The starting design was a 71-residue minibinder that laid three strands and parts of two helices against its target, a bacterial bifunctional deaminase-reductase C-terminal domain-containing protein from the Terrabacteria group.

Target sequence: MSLDGFVTGPDLDRWPGFGKGGERLHAWLTHDEGRRLSRATFAASGAVVTSRRVYDDTDGWAAEGGFFRMPVFVVTHRPHGAVRKGDTTFTFVTGGVAAAIEAARAAAGDQRVHIMGGASVIQQALRTGLVDHLRLHVVPLLLGSGTALFDGTGPELDHLDTVDTPEATHVTYRVGRVET

Starting binder sequence: SKEEVEEKARELFEQFQNGEIDFEEFIALIYELFGPRVKIYIFSNGGELLFIFRYRYDDDTVFLPLRDSNQ

Computed backbone of the complex, before any changes:
Amino acid sequence: MSLDGFVTGPDLDRWPGFGKGGERLHAWLTHDEGRRLSRATFAASGAVVTSRRVYDDTDGWAAEGGFFRMPVFVVTHRPHGAVRKGDTTFTFVTGGVAAAIEAARAAAGDQRVHIMGGASVIQQALRTGLVDHLRLHVVPLLLGSGTALFDGTGPELDHLDTVDTPEATHVTYRVGRVET
Amino acid sequence: SKEEVEEKARELFEQFQNGEIDFEEFIALIYELFGPRVKIYIFSNGGELLFIFRYRYDDDTVFLPLRDSNQ
């Protein structure tokens, strides 16, 4: 995300993916420190949760859908049969984000569940009280507008770890329980 | 042609993988090649990167995956 809290740049009508200048949010993935962090994150993960929009916008990761090599749970309100691509199975969950997280936990066993994007899925996940950790990759970039990652109030956060690199500051928080 | 555009995108990707161009220059050249309406997705798993370019060609939606293999 940008320092000012955006996960896309502005002008999504003209730049529908990243927004204008939003590609700069992802450069850290191409550097050695970012690659090591991603490797460690996915080595600890046994399942992924994502949005139907990301699934549809990539055509289920096209010919590379087996890329994850672990179960992927797709949050949607439209039923869809499961899809297998190599070592990756896509399961479509219509019961909401909490149901998708619970299904992913069951599949992951002792490993972690990685909740991957979009901003709406992350926002909903934080409200469930089922998210244990929030990791942010804060890029030294001010976008001014775009898709905000956060939409208002949320759970309390406790700082756990910071890894500082020239490309991004990687911060991990423990997520506190949401009180009703 | 579609095949020529995709071949050029693969050449740019190889230049990026070899360090001849950096990430921001690679993306700028992709926008020049496909136009600003291309959707670009980046995913990582186990140190591998997957780029997915979603673009339109003659009213068809086309998906070009480029994977940074053996990383």
């Amino acid at each position: 995300m940008s320092l000012d809290g955006f996960v896309t740049g502005p002008d999504l009508d003209r730049w529908p993916g990243f927004g204008k200048g939003g590609e700069r949010l992802h450069a850290w993935l191409t550097h050695d420190e970012g690659r090591r962090l991603s490797r460690a994150t996915f080595a600890a993960s046994g399942a992924v949760v994502t949005s139907r929009r990301v699934y549809d916008d990539t055509d289920g990761w096209a010919a590379e859908g087996g890329f994850f090599r672990m179960p992927v749970f797709v949050v949607t309100h439209r039923p869809h049969g499961a899809v297998r691509k190599g070592d990756t199975t896509f399961t479509f969950v219509t019961g909401g984000v909490a149901a998708a997280i619970e299904a992913a936990r069951a599949a992951a066993g002792d490993q972690r569940v990685h909740i991957m994007g979009g901003a709406s899925v992350i926002q909903q996940a934080l409200r469930t009280g089922l998210v244990d950790h929030l990791r942010l990759h804060v890029v030294p970039l001010l976008l001014g507008s775009g898709t905000a990652l956060f939409d208002g109030t949320g759970p309390e956060l406790d700082h756990l770890d910071t890894v500082d690199t020239p490309e991004a500051t990687h911060v991990t928080y423990r997520v506190g329980r949401v009180e009703t | 042609s579609k095949e020529e555009v995709e071949e050029k995108a693969r050449e740019l990707f190889e230049q990026f993988q070899n360090g001849e161009i950096d990430f921001e220059e690679f993306i700028a050249l992709i926008y020049e090649l496909f136009g600003p309406r291309v959707k670009i997705y980046i995913f990582s798993n186990g140190g591998e990167l997957l780029f997915i370019f979603r673009y339109r060609y003659d009213d068809d939606t086309v998906f070009l995956p480029l994977r940074d293999s053996n990383q």

Binder Phe43 and Leu50 rested against target Trp61 and Phe67, while binder Phe23 lay along the target helix bearing Ala27 and Thr30. Salt bridges reached target residues including Arg35, Asp57, Glu64 and Arg69. All structures and effects were computed by comparing predicted complexes, and none was measured. Mutations refer to the binder, and each variant was built on the parent, the best design up to that point.

## Variant 1

With p.Asn45Ala, binding was predicted to be better. Alanine kept the packing against target Phe42 and Phe67 but gave up hydrogen bonds to the target backbone, suggesting that a small nonpolar group suited this aromatic patch. The variant became the parent.

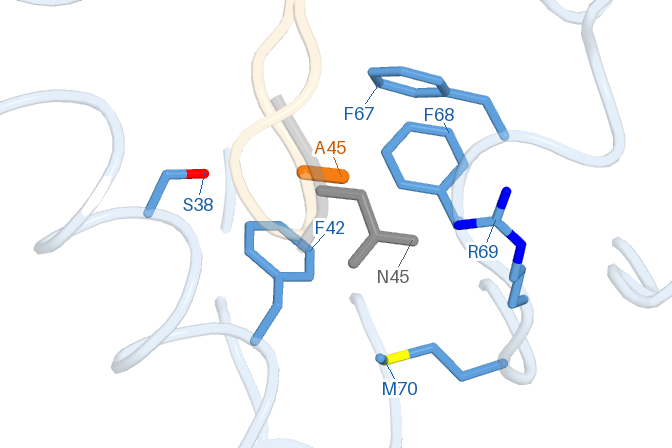
Position of p.Asn45Ala beside target Phe42, Phe67 and Phe68, with the old side chain gray, the new one orange and target residues blue. Dashes in these pictures mark polar contacts in a single prediction; a bond that most other predictions lack is treated as absent in the text.

## Variant 2

Carrying p.Ile40Arg + p.Ser44Ala + p.Leu50Glu, the binder was severely impaired in predicted binding and could not be placed reliably. In the parent, Ile40 had met target Phe18, Ser44 had hydrogen-bonded to target Ser38, and Leu50 had covered target Trp61 and Phe67. Charges probably suited the two hydrophobic sites poorly.

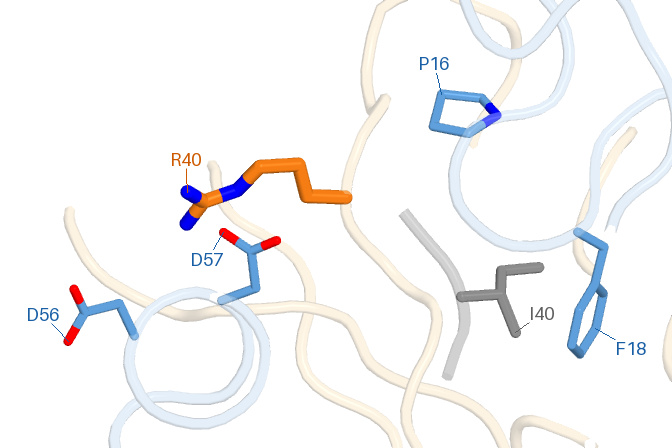
Position of p.Ile40Arg, superimposed on the parent's pose, near target Pro16 and Phe18.

## Variant 3

With p.Arg37Glu + p.Tyr41Met + p.Ile42Val, the modelled complex seemed more tightly bound. Binder Met41 still lay against target Asp57 and Thr58, without tyrosine's hydrogen bond. Binder Val42 retained isoleucine's partners, and Glu37 only grazed target Pro16. These contacts did not explain the gain. All three mutations were carried forward.

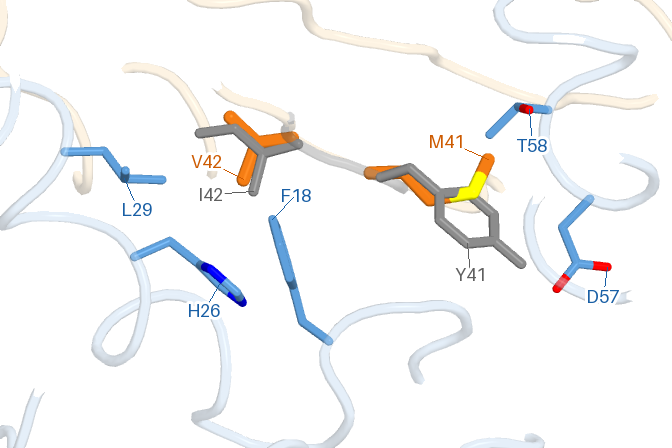
Positions of p.Ile42Val + p.Tyr41Met with target Phe18, His26, Leu29, Asp57 and Thr58.

## Variant 4

Once p.Phe23His + p.Phe43Glu + p.Leu49Met were introduced, the design became a much weaker binder in the prediction. Binder Glu43 put a carboxylate among target Trp61, Phe67, Phe68 and Met116, where shedding water was probably costly. Binder His23 lost phenylalanine's contact with target Thr30, whereas Met49 packed as leucine had.

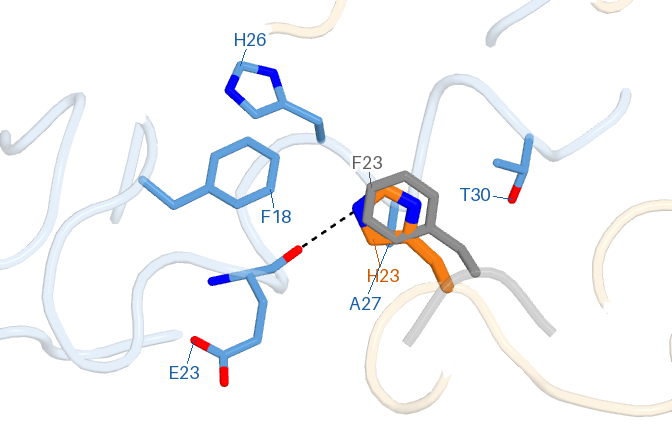
Position of p.Phe23His beside target Glu23, His26, Ala27 and Thr30.

## Variant 5

In the presence of p.Ile27Val + p.Lys39Gln + p.Gly46His, predicted binding appeared enhanced. Where glycine had offered only backbone, binder His46 reached target Phe42 and Arg69 and hydrogen-bonded to the backbone of target Phe68. This may have outweighed the loss of contact between position 27 and target Phe18, and of the salt bridge from position 39 to target Asp57. The variant became the parent.

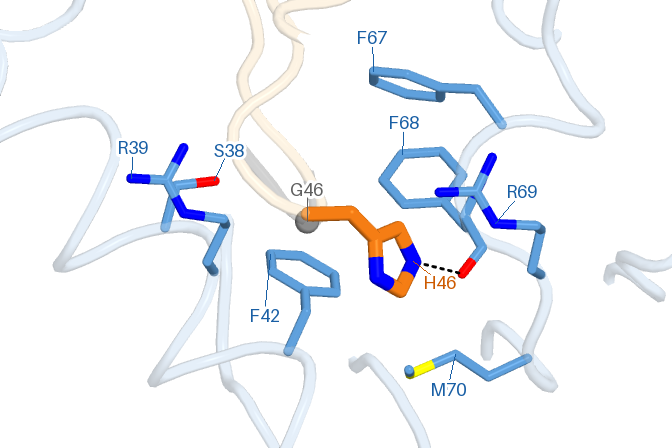
Position of p.Gly46His among target Ser38, Phe42, Phe68 and Arg69.

## Variant 6

When p.Ser44Ala + p.Asp68Ser + p.Asn70Asp were made, binding was expected to be poorer. The binder lost its serine hydrogen bond to target Ser38 and several contacts with target Arg35, including the salt bridge from position 68. A new bridge between binder Asp70 and target Arg39 apparently did not compensate.

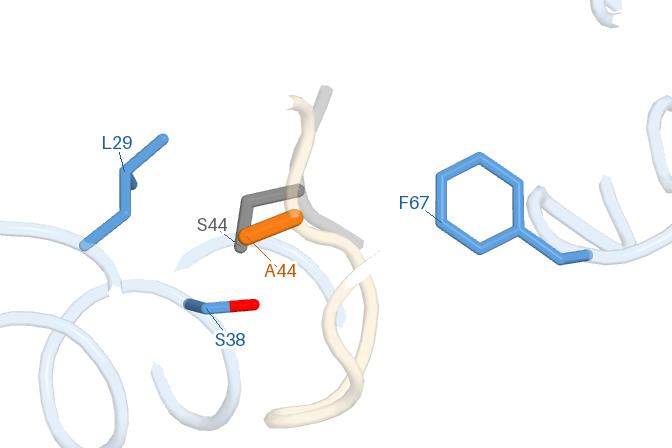
Position of p.Ser44Ala with target Leu29, Ser38 and Phe67.

## Variant 7

Carrying p.Phe23Leu + p.Ala45Lys + p.Arg67Val, the binder was greatly impaired in computed binding. Binder Lys45 brought a positive charge close to target Arg69, and neighbouring binder residues lost bonds to target Arg35, Ser38 and Arg69. Binder Leu23 covered less of the target helix, and Val67 could not form arginine's salt bridge with target Glu64. Any of these may have contributed.

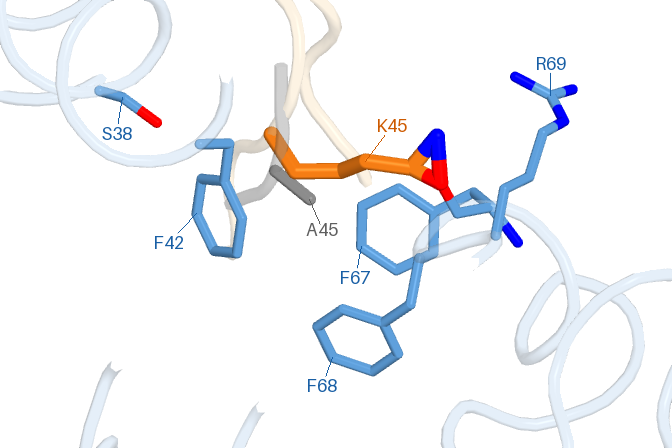
Position of p.Ala45Lys near target Phe42, Phe67 and Arg69.

## Variant 8

With p.Gln17Leu + p.Ser44Ala + p.Pro65Gly, the modelled complex seemed more loosely bound. The hydroxyl bond to target Ser38 disappeared, as did most of proline's packing against target Ala62 and Glu64. Binder Leu17 scarcely reached target Arg35 and probably offered little in return.

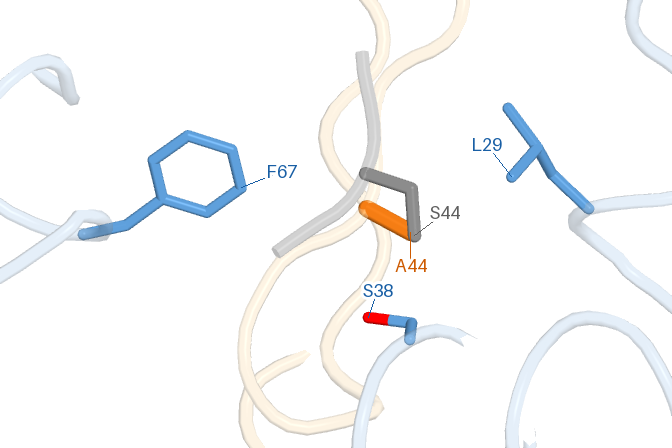
View of p.Ser44Ala beside target Leu29, Ser38 and Phe67.

## Variant 9

Once p.Asp22Thr + p.Leu64Phe + p.Pro65Gly were introduced, predicted binding became neither tighter nor weaker. Binder positions 22 and 64 had no stable target contact before or after. Glycine again gave up proline's packing, suggesting that this third-strand contact was dispensable. The parent was retained.

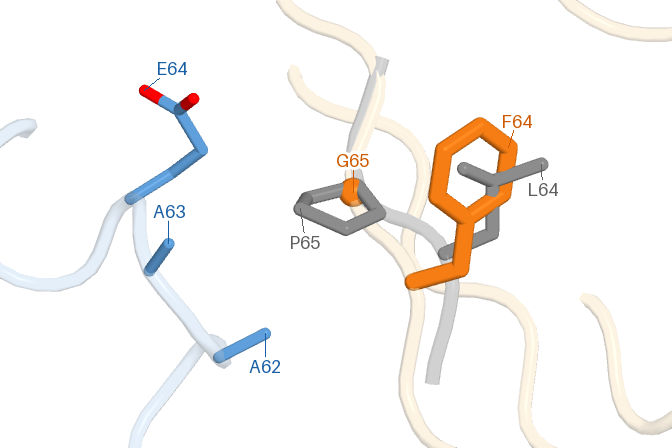
Positions of p.Pro65Gly + p.Leu64Phe with target Ala62, Ala63 and Glu64.

## Variant 10

In the presence of p.Tyr31Arg + p.Phe51Ile + p.Pro65Gly, computed binding appeared diminished. Binder Arg31 gained a salt bridge with target Glu23, while Gly65 lost packing and Leu49 parted from target Arg35. Position 51 made no lasting target contact, so any cost there was presumably indirect. The contacts left the cause unresolved.

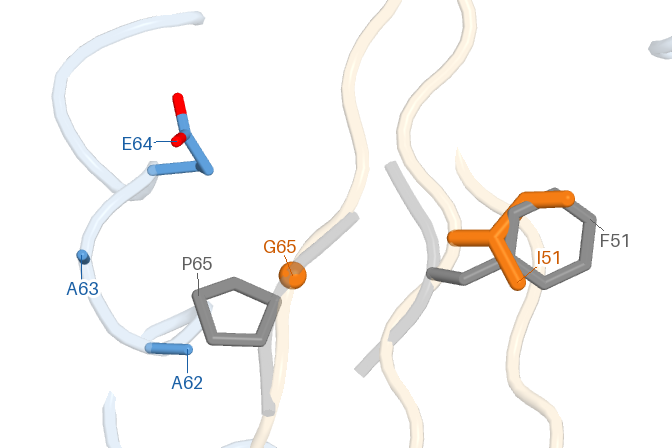
Positions of p.Pro65Gly + p.Phe51Ile with target Ala62, Ala63 and Glu64.

## Variant 11

When p.Val42Leu was made, binding was expected to be comparable. The longer first-strand side chain kept its contact with target His26 and added target Leu29. The site apparently accepted either aliphatic residue, and the parent kept valine.

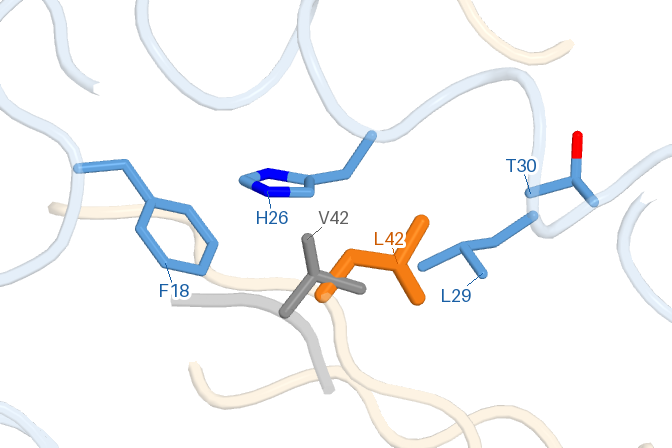
Position of p.Val42Leu among target Phe18, His26, Leu29 and Thr30.

## Variant 12

Carrying p.Tyr31Arg + p.Ser44Ala + p.Ile52Val, the binder was essentially unchanged in predicted binding. Binder Val52 kept isoleucine's contacts with target Thr58 and Trp61, and binder Arg31 newly engaged target Trp15 and Glu23. These gains, with a hydrogen bond from binder Gln39 to target Asp57, may have offset the missing serine hydroxyl. The variant was not adopted.

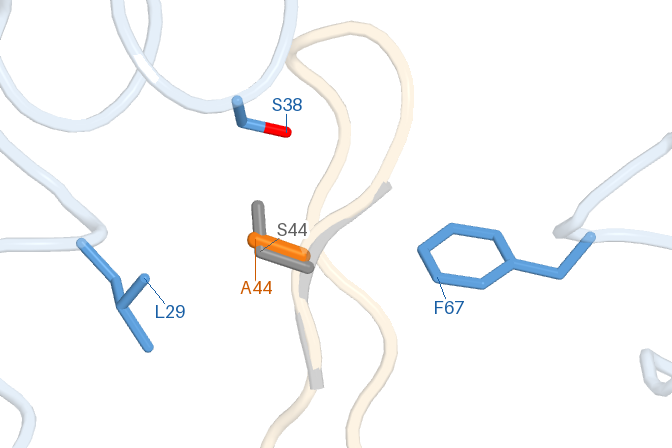
Close-up of p.Ser44Ala with target Leu29, Ser38 and Phe67.

## Variant 13

With p.Phe16Trp + p.Val38Asp + p.Leu50Arg, the modelled complex seemed far more loosely bound. Binder Arg50 paired with target Glu64 but lost leucine's contact with target Trp61, and binder Arg67 lost its packing too. The salt bridge was probably a poor substitute for hydrophobic cover. Binder Trp16 still met target Thr30 and binder Asp38 only brushed target Pro16, though neither could be excluded as a cause.

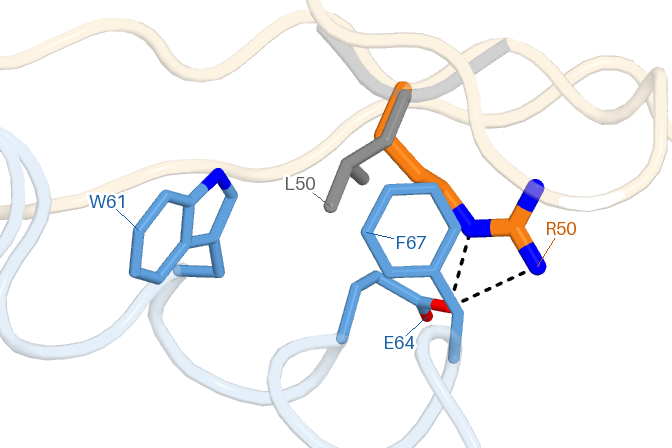
Position of p.Leu50Arg beside target Trp61, Glu64 and Phe67.

## Variant 14

Once p.Ser44Ala + p.His46Asn + p.Glu48Asp were introduced, the design became a weaker binder in the prediction. Binder Asn46 preserved histidine's packing, but positions 44 and 46 both lost hydrogen bonds to target Ser38. Binder Asp48, one methylene shorter than glutamate, no longer bridged to target Arg69, suggesting that reach mattered as well as charge.

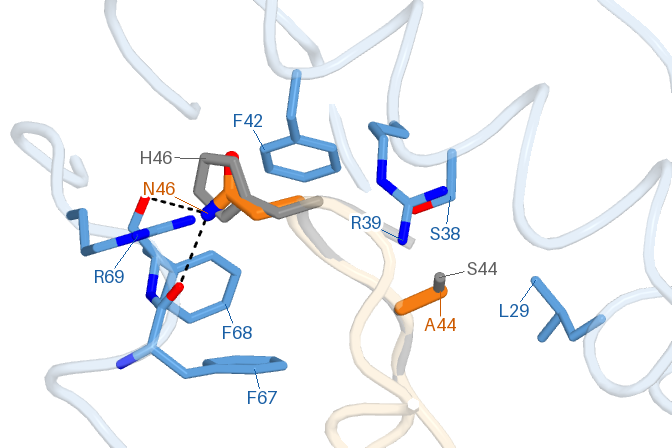
Positions of p.His46Asn + p.Ser44Ala near target Ser38, Phe42 and Arg69.

## Variant 15

In the presence of p.Ala45Val + p.His46Ser + p.Gly47Val, predicted binding appeared sharply diminished, and no dependable binding arrangement emerged. In the parent, this turn had packed against target Phe42 and bonded through its backbone to target Arg35 and Ser38. Branched valines may have distorted it, since glycine permits backbone angles that valine disfavors.

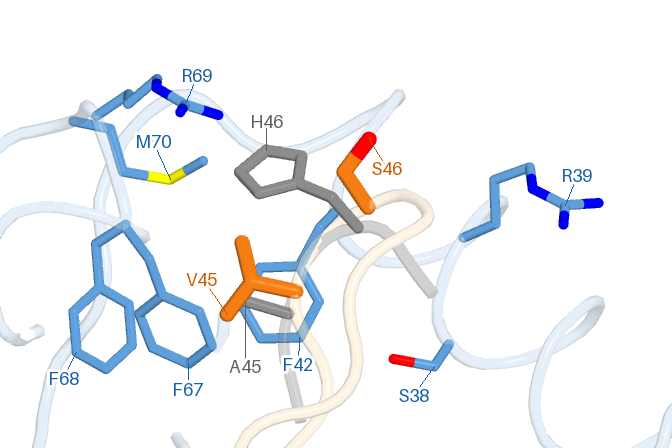
Positions of p.His46Ser + p.Ala45Val with target Ser38, Phe42, Phe67 and Phe68.

## Variant 16

With p.Phe23Met + p.Arg54Lys + p.Phe63Glu, the computed association seemed to hold. Binder Met23 stayed on the target helix, and Lys54 exchanged a salt bridge for a hydrogen bond to the backbone of target Asp57. Binder Glu63 lost aromatic packing and approached the like-charged target Asp59. A new backbone bond between binder Ile40 and target Pro16 may have compensated. The parent was retained.

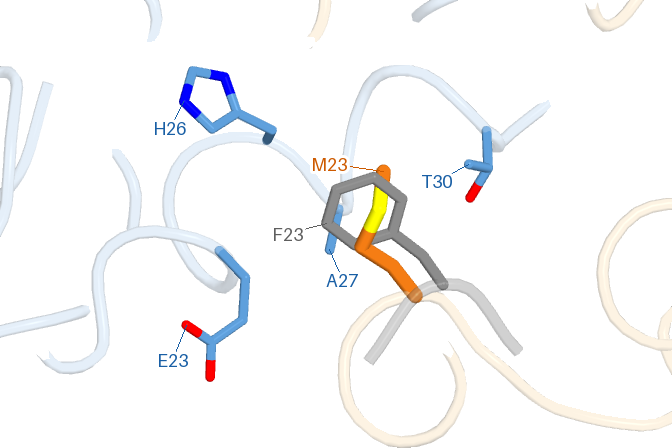
Position of p.Phe23Met beside target Glu23, His26, Ala27 and Thr30.

## Final design and interface preferences

The best design was variant 5, predicted to bind far better than the start. It carried p.Ile27Val + p.Arg37Glu + p.Lys39Gln + p.Tyr41Met + p.Ile42Val + p.Asn45Ala + p.Gly46His.

Final binder sequence: SKEEVEEKARELFEQFQNGEIDFEEFVALIYELFGPEVQIMVFSAHGELLFIFRYRYDDDTVFLPLRDSNQ

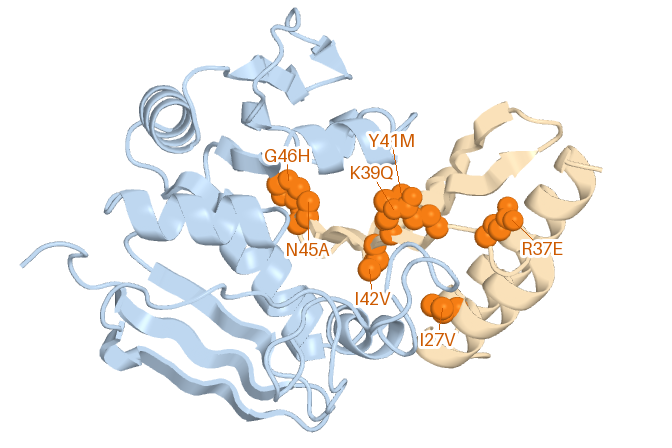
The final complex, with the target pale blue, the binder pale orange and side chains differing from the start as orange spheres.

The predictions favored hydrophobic side chains at binder positions 43, 50 and 52, around target Trp61, and a closely fitted turn beside target Ser38 and Phe42. That turn fared best with a small alanine at 45, the only gain traced to a single mutation, followed by histidine at 46 and glycine at 47. Binder Ser44 was generally preferred, although its loss was tolerated once. Binder Glu48 and Asp68 appeared to be useful acidic partners for target Arg69 and Arg35, respectively. Binder position 23 accepted phenylalanine or methionine, and position 42 valine or leucine.

The predictions disfavored combinations that placed charge at binder positions 40, 43, 45 or 50, or branched residues in the turn, although each of these changes was seen only alongside other mutations.